# Nanobody design review: a Streptomyces DUF3140 protein

The nanobody covered a mostly helical surface on a DUF3140 domain-containing protein from Streptomyces. A tryptophan, a methionine, a tyrosine and an alanine offered nonpolar packing there, alongside a glutamate and several arginines.

Target sequence: MSGIDAGELDTLWAEFRGVVNMTSHELSAWLRTAGGDPGRTHGRGVLAILRKRRIDLTAEDVRLMREVLATVRSATATGGAGAGVGERRYRLMSLGHDPLR

Starting nanobody: QVQLQESGGGLVQPGGSLRLSCAASGSIISTFTVGWYRQDPGKGRELVALIFTSGRTFYAGSVKGRFTISRDNAKNTVYLEMSSLKPEDTAVYYCNAILIRSPDDAYDFWGQGTQVTVSS

Folding the sequences together gives this model.
């Protein structure tokens, strides 16, 4: 099972909704521009989560939310946002996070 | 039926400028997320710039600072203003419009393309 208590889930949900700063409308449109390949299945999973109530989240949803948080935090690590901005921005936006917001 | 008509392509020298237009008919352009793509022979289409319904924009790294996407609702047209053009910008440029009715109900429309050639 997810192995997550209600307090941990509340915290995870809040953090996830904080880093996913694109609307579901924007993410839907973006994912159509990015096309479909295995890497974009995470974006569809994020979009599905955005339509759910917290009580309807599955163990798989919890794993995806944790993975998204880790990815966004790793990409925004200290030192700078500089080089490779376009490709990194592509990846993050496909997870629902626009780093230039 | 939504139709998109691109125009403004042509031959230009390196460092030059062009303005591409994507005029919509059969619908209101501001209800779409609109993108410009480009395609080299034998390759897939590359997203160049995007304007969301909100007005937020996105630019590919290769064109950031040189290209500007904008929307003129009065003319029902989206523009791509291209400056500091390089030979590697040579491609057929396509306008794409995406209508999102709901997360599960979305449509794409494409223009016919306009050629941009950057050569001395």
């Amino acid at each position: 099972m997810s192995g997550i208590d209600a307090g941990e889930l509340d915290t995870l949900w809040a953090e996830f909704r904080g880093v996913v700063n694109m609307t579901s409308h924007e993410l839907s449109a973006w994912l159509r521009t990015a096309g479909g390949d295995p890497g974009r299945t995470h974006g569809r999973g994020v979009l599905a989560i955005l339509r759910k109530r917290r009580i309807d989240l599955t163990a798989e949803d919890v794993r995806l939310m944790r993975e998204v948080l880790a990815t966004v935090r790793s990409a925004t690590a200290t030192g700078g946002a500089g080089a490779g901005v376009g490709e990194r921005r592509y990846r993050l936006m496909s997870l629902g996070h626009d780093p230039l917001r | 039926q939504v139709q998109l008509q691109e125009s403004g392509g042509g031959l230009v020298q390196p460092g030059g400028s062009l303005r591409l237009s994507c005029a919509a008919s059969g619908s209101i352009i501001s209800t779409f997320t609109v993108g410009w793509y480009r395609q080299d022979p034998g390759k897939g289409r590359e997203l160049v710039a995007l304007i969301f319904t909100s007005g937020r924009t996105f630019y590919a790294g290769s064109v950031k600072g040189r290209f500007t996407i904008s929307r003129d609702n009065a003319k029902n047209t989206v523009y791509l203003e291209m400056s500091s053009l390089k030979p590697e910008d040579t491609a057929v440029y396509y306008c794409n419009a995406i209508l999102i009715r709901s997360p599960d109900d979305a449509y794409d429309f494409w223009g016919q393309g306009t050629q941009v050639t950057v050569s001395s």

Numbering is sequential along each chain and follows no antibody convention. At the start, the binder's CDR2 loop lay against target Glu26, Trp30, Arg89, Tyr90 and Met93, while CDR3 met target His25, Ser28, Ala29, Arg32 and Arg51. CDR1 and the framework added some packing.

Structures and outcomes were computed, not measured, with each substitution judged by a structure prediction model's interface score. Every variant was built from and compared with the parent, the best design up to that point, and substitutions were carried forward only when a variant became the new parent.

## Arg56 to Ile, Phe58 to Tyr, Asp108 to Gly

Binder Arg56 had rested against target Arg101, Phe58 had packed on target Trp30, Arg89, Tyr90 and Met93, and Asp108 had formed a salt bridge with target Arg32. Replacing all three caused a large predicted loss. The binder could not be placed with confidence, and this variant alone could not apportion the blame.

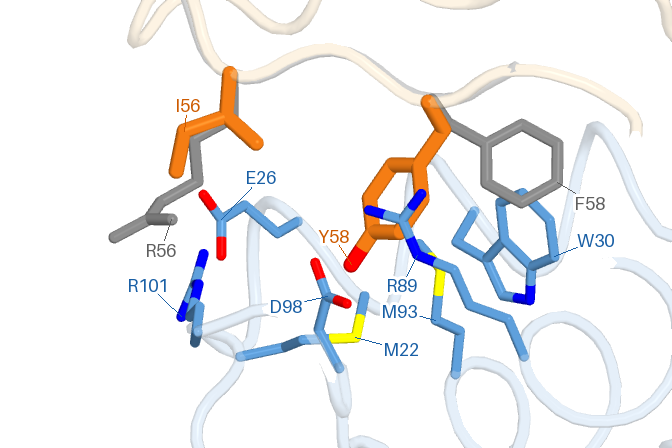
Phe58 to Tyr and Arg56 to Ile are overlaid on the parent's pose near target Trp30, Arg89 and Arg101, with old side chains gray, new ones orange and target residues blue. Here and below, any dashes link polar atoms that lie close in one sampled model; the discussion ignores those that don't recur across predictions.

## Ala106 to Val

Ala106 in CDR3 had touched target Arg32. With valine there, predicted binding was much weaker, and no reliable pose emerged. A branched side chain may have been hard to accommodate in this particular parent, though no contacts were available to show why.

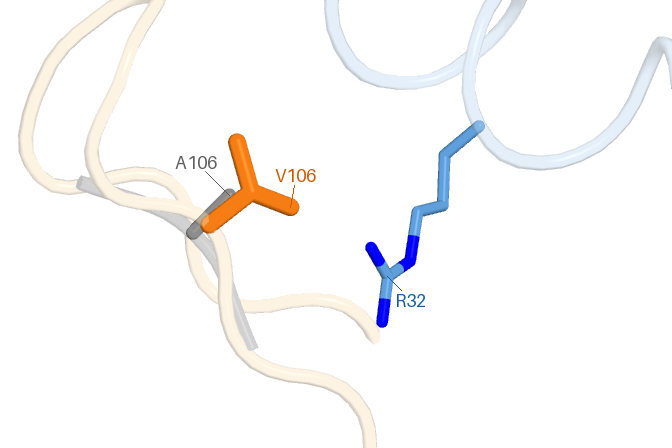
Ala106 to Val is shown beside target Arg32.

## Leu50 to Ile, Ile98 to Val, Pro103 to Arg

In the parent, Leu50 lay on target Trp30 and Thr33, Ile98 on target Ala29 and Arg32, and Pro103 on target Arg51. The variant was far inferior by the score and had no dependable pose. Repulsion between the new arginine and target Arg51 was one possible cause, and disturbed aliphatic packing was another.

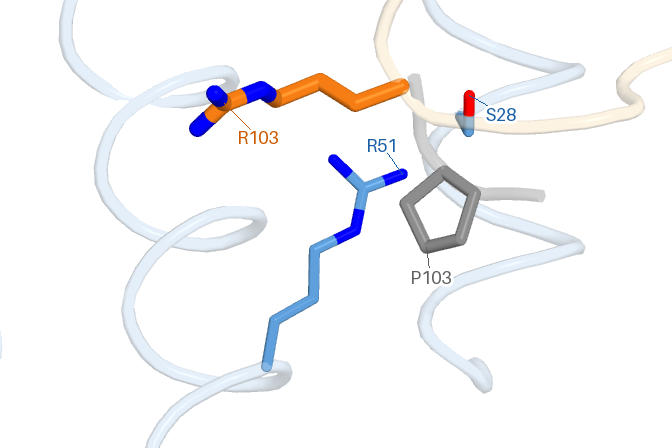
Pro103 to Arg appears with target Ser28 and Arg51.

## Phe58 to Tyr

This substitution added a hydroxyl to the CDR2 ring that sat among target Trp30, Arg89, Tyr90 and Met93. The variant was expected to be a weaker binder. Tyrosine kept all those neighbors and even formed a hydrogen bond to target Tyr90. That bond may not have repaid the cost of stripping water from a polar group at a largely nonpolar site.

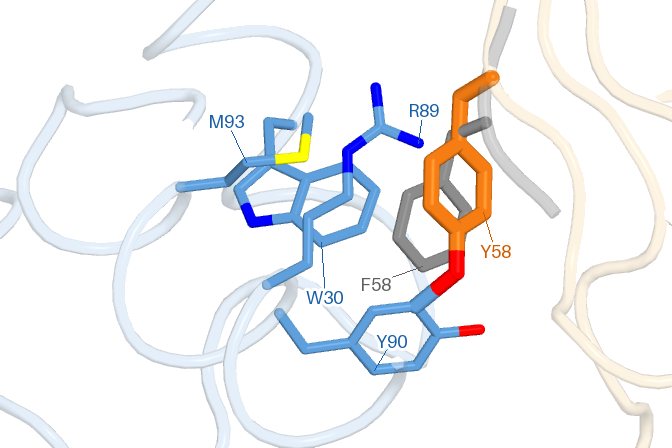
Phe58 to Tyr is drawn among target Trp30, Arg89, Tyr90 and Met93.

## Arg56 to Tyr

Binder Arg56 had packed against target Arg101, bringing two positive charges close together. A neutral tyrosine in its place produced a large predicted loss and left the pose uncertain. Arginines can stack despite their charge, so the reach and packing of Arg56 may have outweighed the repulsion.

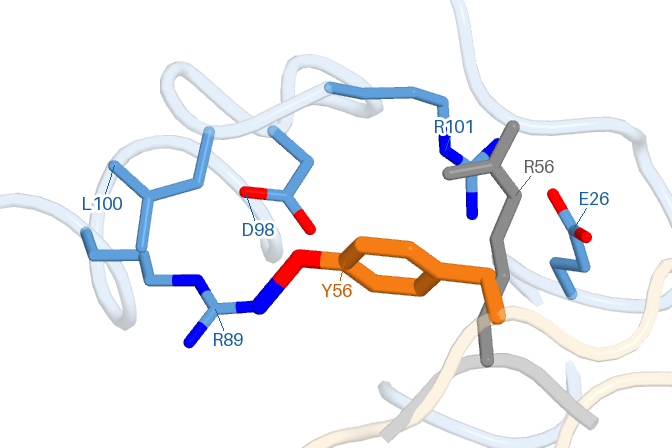
Arg56 to Tyr is shown near target Glu26, Arg89 and Arg101.

## Ile98 to Tyr

Near the base of CDR3, Ile98 had leaned on target Ala29 and Arg32. Predicted binding was far weaker with tyrosine, and the complex had no trustworthy arrangement. The aromatic ring was plausibly too large for a position so close to the target helix.

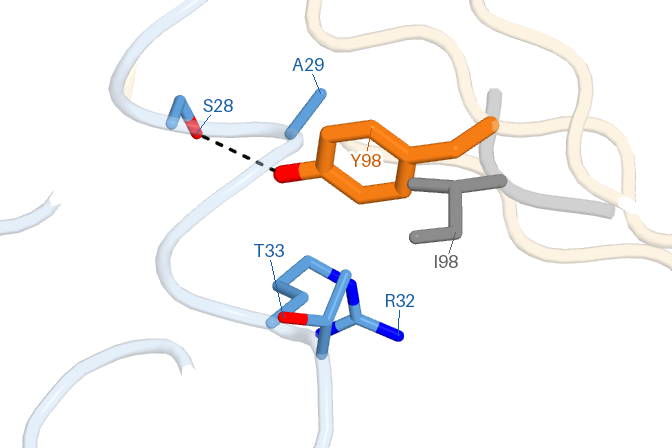
Ile98 to Tyr appears alongside target Ser28, Ala29, Arg32 and Thr33.

## Thr33 to Asn, Phe52 to Ser, Tyr107 to Trp

Each CDR received a substitution. Binder Thr33 had contacted target Ala29, Phe52 had covered target Glu26 and Met93, and Tyr107 had only grazed target Arg32. By the score, the combination was far inferior. No pose could be trusted. Loss of the Phe52 ring was a reasonable suspect, but its effect was not isolated.

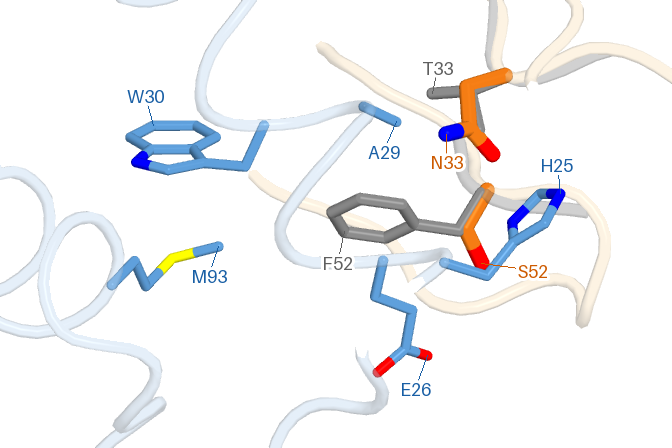
Phe52 to Ser and Thr33 to Asn are overlaid on the parent's pose near target Glu26, Ala29 and Met93.

## Ile100 to Val

Ile100 in CDR3 had packed on target His25, Ser28 and Ala29, with a backbone hydrogen bond to that histidine. Shortening it to valine gave a predicted gain, and this variant became the parent.

Val100 kept the same packing partners but lost the hydrogen bond. Elsewhere, binder Ala106 gained a backbone hydrogen bond to target Arg32, and binder Arg56 came near the like charge of target Arg89. Valine retains isoleucine's branching with one carbon fewer, which may have let the loop settle more comfortably against the small side chains of the helix.

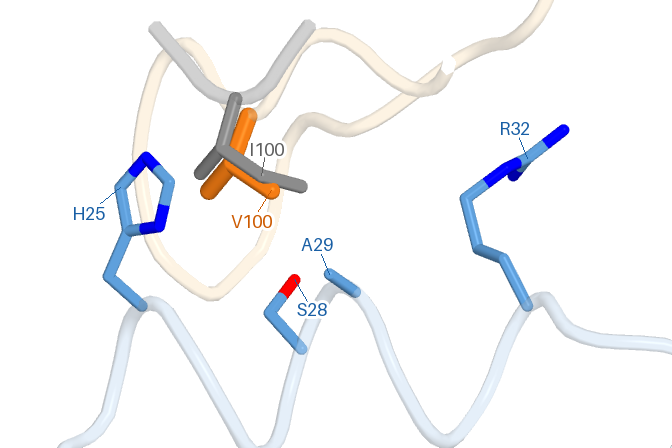
Ile100 to Val is shown with target His25, Ser28, Ala29 and Arg32.

## Phe52 to Gly, Ser102 to Asp, Pro103 to Met

Phe52 had rested on target Glu26 and Met93, and Ser102 had brushed target Ser28. In the new parent, Pro103 touched target Ser24 and made a backbone hydrogen bond to target Ser28. The variant was expected to be a much weaker binder, and its placement was unresolved. Removing an aromatic ring and a rigid proline could have cost both packing and loop order.

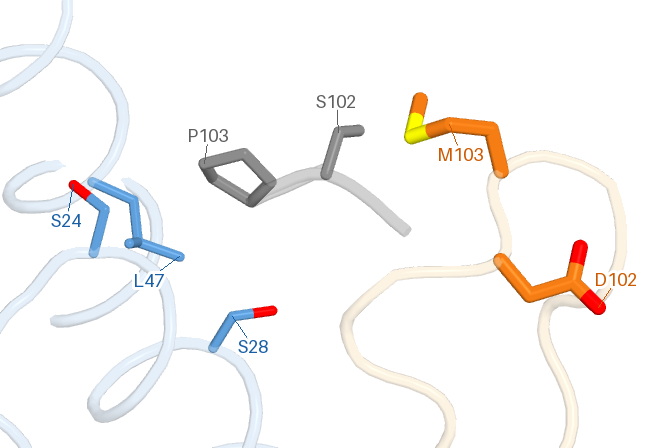
Pro103 to Met and Ser102 to Asp are overlaid on the parent's pose beside target Ser24, Ser28 and Leu47.

## Phe58 to Leu, Ala106 to Val, Asp108 to Ser

Phe58 had occupied the patch formed by target Trp30, Arg89, Tyr90 and Met93. The other two residues had engaged target Arg32, Ala106 through packing and a backbone hydrogen bond, and Asp108 through a salt bridge. The variant was superior by the score and became the parent, carrying all three substitutions forward with Val100.

Leu58 reached the same patch as phenylalanine. Val106 and Ser108 both packed on target Arg32, without the earlier hydrogen bond or salt bridge. Backbone hydrogen bonds from binder Thr57 to target Arg89 and from binder Pro103 to target Ser28 also disappeared. A better overall fit may have compensated, but no single substitution could be credited. Ala106 to Val alone had been a large predicted loss in the starting design, so its effect apparently depended on the surrounding sequence.

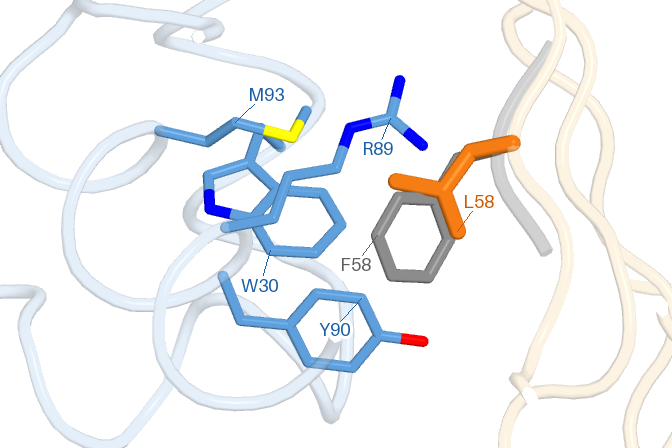
Phe58 to Leu is drawn among target Trp30, Arg89, Tyr90 and Met93.

## Asp104 to Ser

In this parent, Asp104 of CDR3 formed salt bridges with target Arg44 and Arg51. Serine made predicted binding much weaker. It found no stable partner and the pose shifted, separating binder Phe52 from target Met93 and binder Ser108 from target Arg32. The carboxylate had probably served as an anchor that helped hold distant contacts in register.

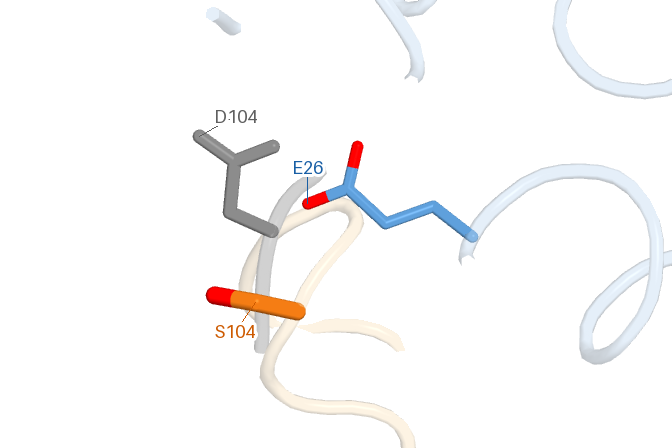
Asp104 to Ser is shown with target Glu26, with the parent overlaid on the new pose.

## Val100 to Tyr, Asp104 to Glu, Ser108 to Lys

Val100 had fitted against target His25, Ser28 and Ala29, Asp104 had paired with target Arg44 and Arg51, and Ser108 had touched target Arg32. A large predicted loss followed, with no convincing pose. All three side chains grew and the lysine brought positive charge toward an arginine, so crowding or repulsion could have contributed.

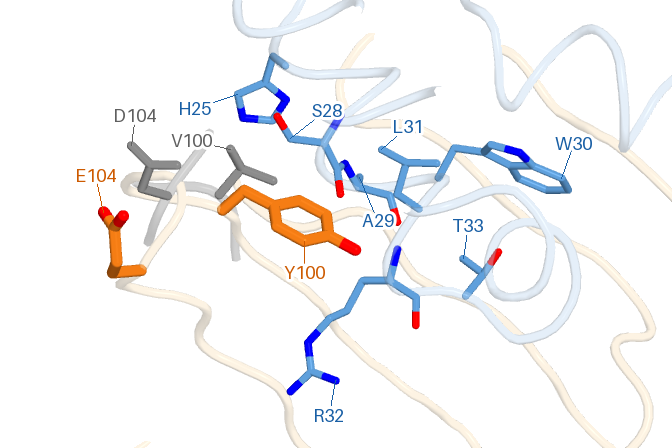
Val100 to Tyr and Asp104 to Glu are overlaid on the parent's pose with target His25, Ser28, Ala29 and Arg32.

## Leu58 to Ile, Val100 to Glu, Ser108 to Arg

Leu58 had lain on the patch around target Trp30, Val100 on target His25, Ser28 and Ala29, and Ser108 on target Arg32. This variant was far inferior by the score and could not be positioned reliably. Possible causes included altered branching at binder position 58, a partly buried charge at 100 and like charges meeting at 108.

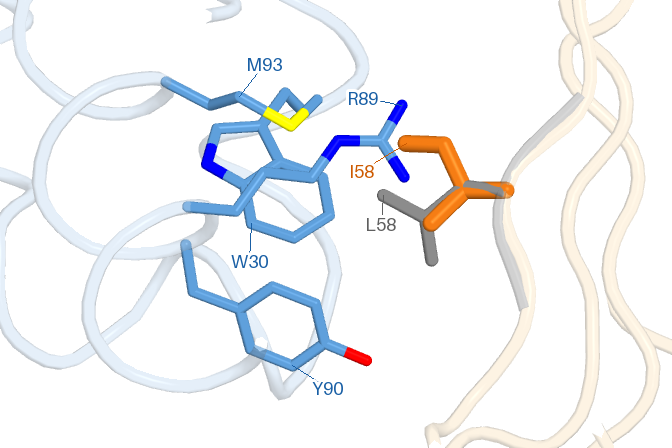
Leu58 to Ile is overlaid on the parent's pose among target Trp30, Arg89, Tyr90 and Met93.

## Ile98 to Ala, Pro103 to Val, Ser108 to Thr

Within CDR3, Ile98 had contacted target Ala29 and Arg32, Pro103 had met target Leu47, and Ser108 had touched target Arg32. Predicted binding became far weaker.

Ala98 only skimmed target Ala29 and Thr33, while Thr108 stayed on target Arg32. Val103 packed on target Ser24, Leu47 and Arg51 and made a backbone hydrogen bond to target Ser28. Despite some new packing elsewhere, binder Leu50, Phe52 and Leu58 lost their contacts with target Thr33, Met93 and Trp30, respectively. The added contacts seemingly could not offset the loosening of CDR2.

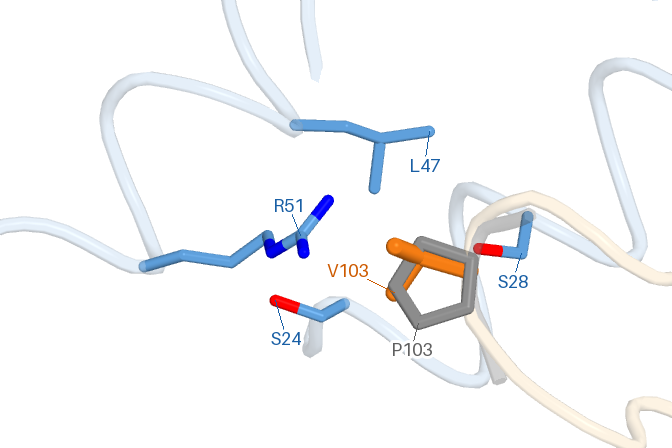
Pro103 to Val appears with target Ser24, Ser28, Leu47 and Arg51.

## Asp104 to Thr

Threonine replaced the aspartate that bridged target Arg44 and Arg51. The result was expected to be a much weaker binder. Thr104 scarcely reached either arginine, and framework Tyr37 lost its hydrogen bond to the backbone of target Ala34. Together with the serine variant, this suggested that a neutral hydroxyl could not stand in for the negative charge.

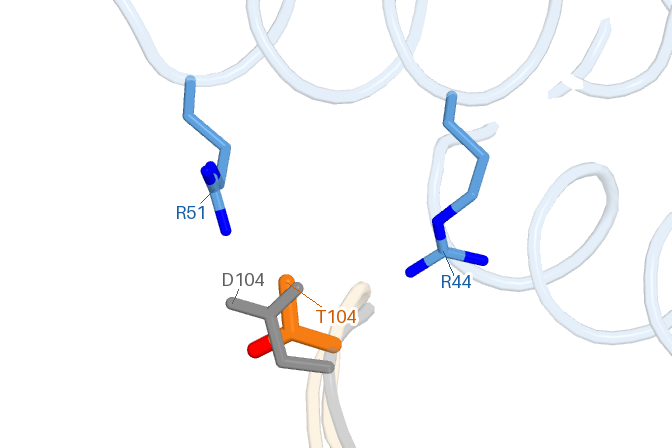
Asp104 to Thr is shown beside target Arg44 and Arg51.

## Arg56 to Thr, Leu58 to Tyr, Asp104 to Glu

Arg56 had leaned on target Arg101, Leu58 had covered the patch around target Trp30, and Asp104 had held target Arg44 and Arg51. The predicted loss was large and the pose uncertain. Replacing Arg56 and placing tyrosine at 58 had each been unfavorable earlier, so the result did not establish whether glutamate could serve at 104.

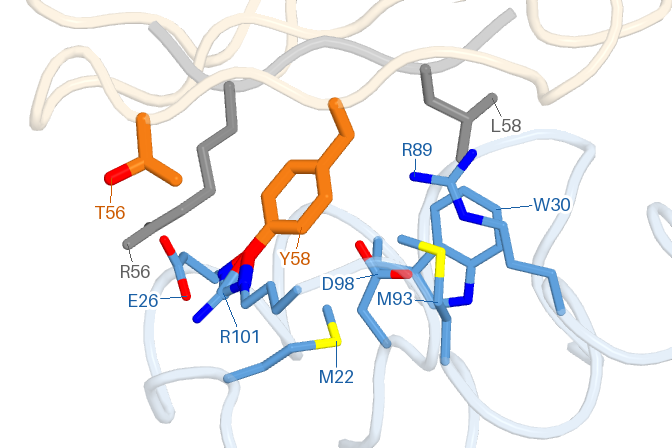
Leu58 to Tyr and Arg56 to Thr are drawn near target Trp30, Arg89, Met93 and Arg101.

## Thr33 to Val

Binder Thr33 in CDR1 had packed on target Ala29. With valine, predicted binding was essentially unchanged, and the parent was retained. Val33 made the same contact, and binder Pro103 gained a backbone hydrogen bond to target Arg44. Threonine and valine have similar shapes, so the hydroxyl probably mattered little here.

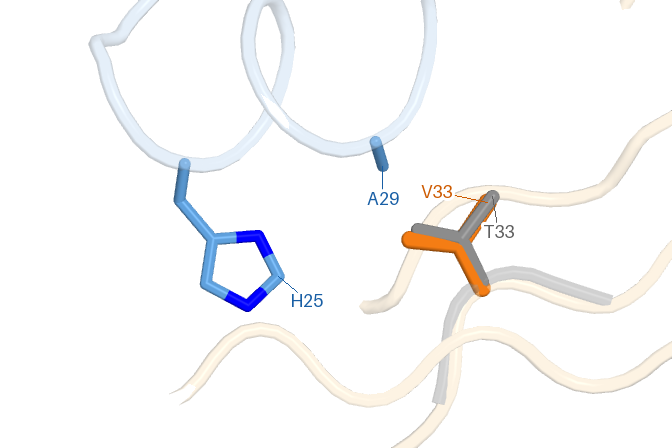
Thr33 to Val appears next to target His25 and Ala29.

## Phe52 to Leu

Phe52 in CDR2 had spanned target Glu26, Trp30 and Met93. The leucine variant proved far inferior by the score. It adopted a different pose, with Leu52 against target Ala14 and Glu15. Hydrophobicity alone seemed insufficient, and the original site likely needed the broad, flat ring.

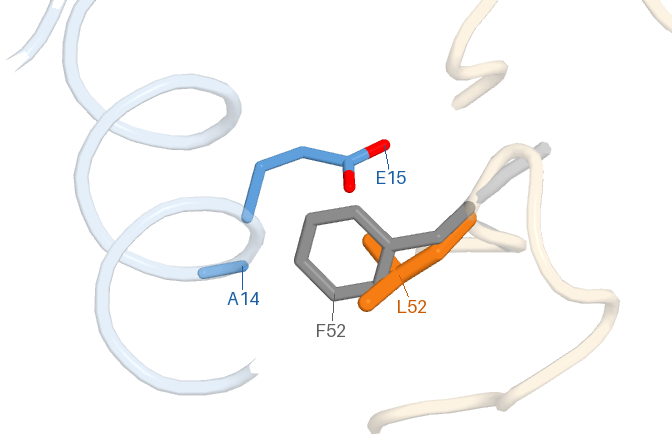
Phe52 to Leu is shown with target Ala14 and Glu15, with the parent overlaid on the new pose.

## Thr53 to Val, Ser54 to Asp, Ile98 to Val

Thr53 and Ser54 had made only glancing contact with target His25 and Glu26, respectively, while Ile98 had packed on target Ala29 and Arg32. Predicted binding was much weaker. The binder took another pose, in which Val98 met target Gly7, Glu8 and Thr11, and neither Val53 nor Asp54 had a lasting contact. An acid beside target Glu26, reduced packing at binder position 98, or both may have disfavored the original site.

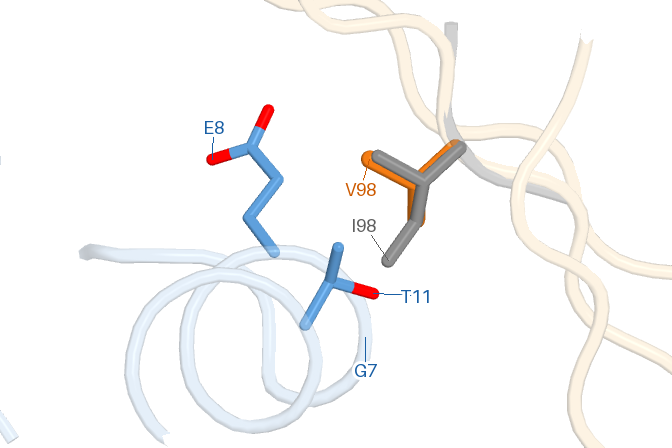
Ile98 to Val is shown with target Gly7, Glu8 and Thr11, with the parent overlaid on the new pose.

## Final design: Phe58 to Leu, Ile100 to Val, Ala106 to Val, Asp108 to Ser

The best design carried these four substitutions. It was far superior to the start by the score, and its interface was predicted with confidence.

Final sequence: QVQLQESGGGLVQPGGSLRLSCAASGSIISTFTVGWYRQDPGKGRELVALIFTSGRTLYAGSVKGRFTISRDNAKNTVYLEMSSLKPEDTAVYYCNAILVRSPDDVYSFWGQGTQVTVSS

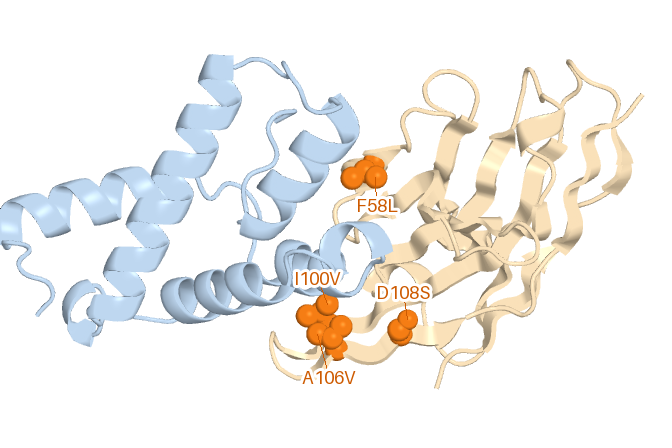
The whole final complex is shown with the target pale blue, the binder pale orange and the side chains that differ from the start as orange spheres.

## What the predictions favored

In CDR2, the predictions favored nonpolar cover for target Trp30 and Met93, supplied by Leu50, an aromatic Phe52 and Leu58, with support from framework Leu47. Tyrosine at 58 was disfavored despite its extra hydrogen bond. Binder Arg56 appeared worth keeping, even beside target Arg101.

In CDR3, they favored aspartate at 104 to pair with target Arg44 and Arg51, and aliphatic side chains sized to the helix around target Ala29: isoleucine at 98 and valine at 100. Target Arg32 did not require a salt bridge, although binder Val106 and Ser108 were favored only as a set with Leu58, in a parent carrying Val100. Binder position 33 accepted threonine or valine.

The clearest things to avoid were a neutral hydroxyl side chain at binder position 104, loss of the ring at 52, and tyrosine at 56 or 98. Positive charge at 108 and replacement of Pro103 also accompanied large predicted losses, but were tested only alongside other substitutions.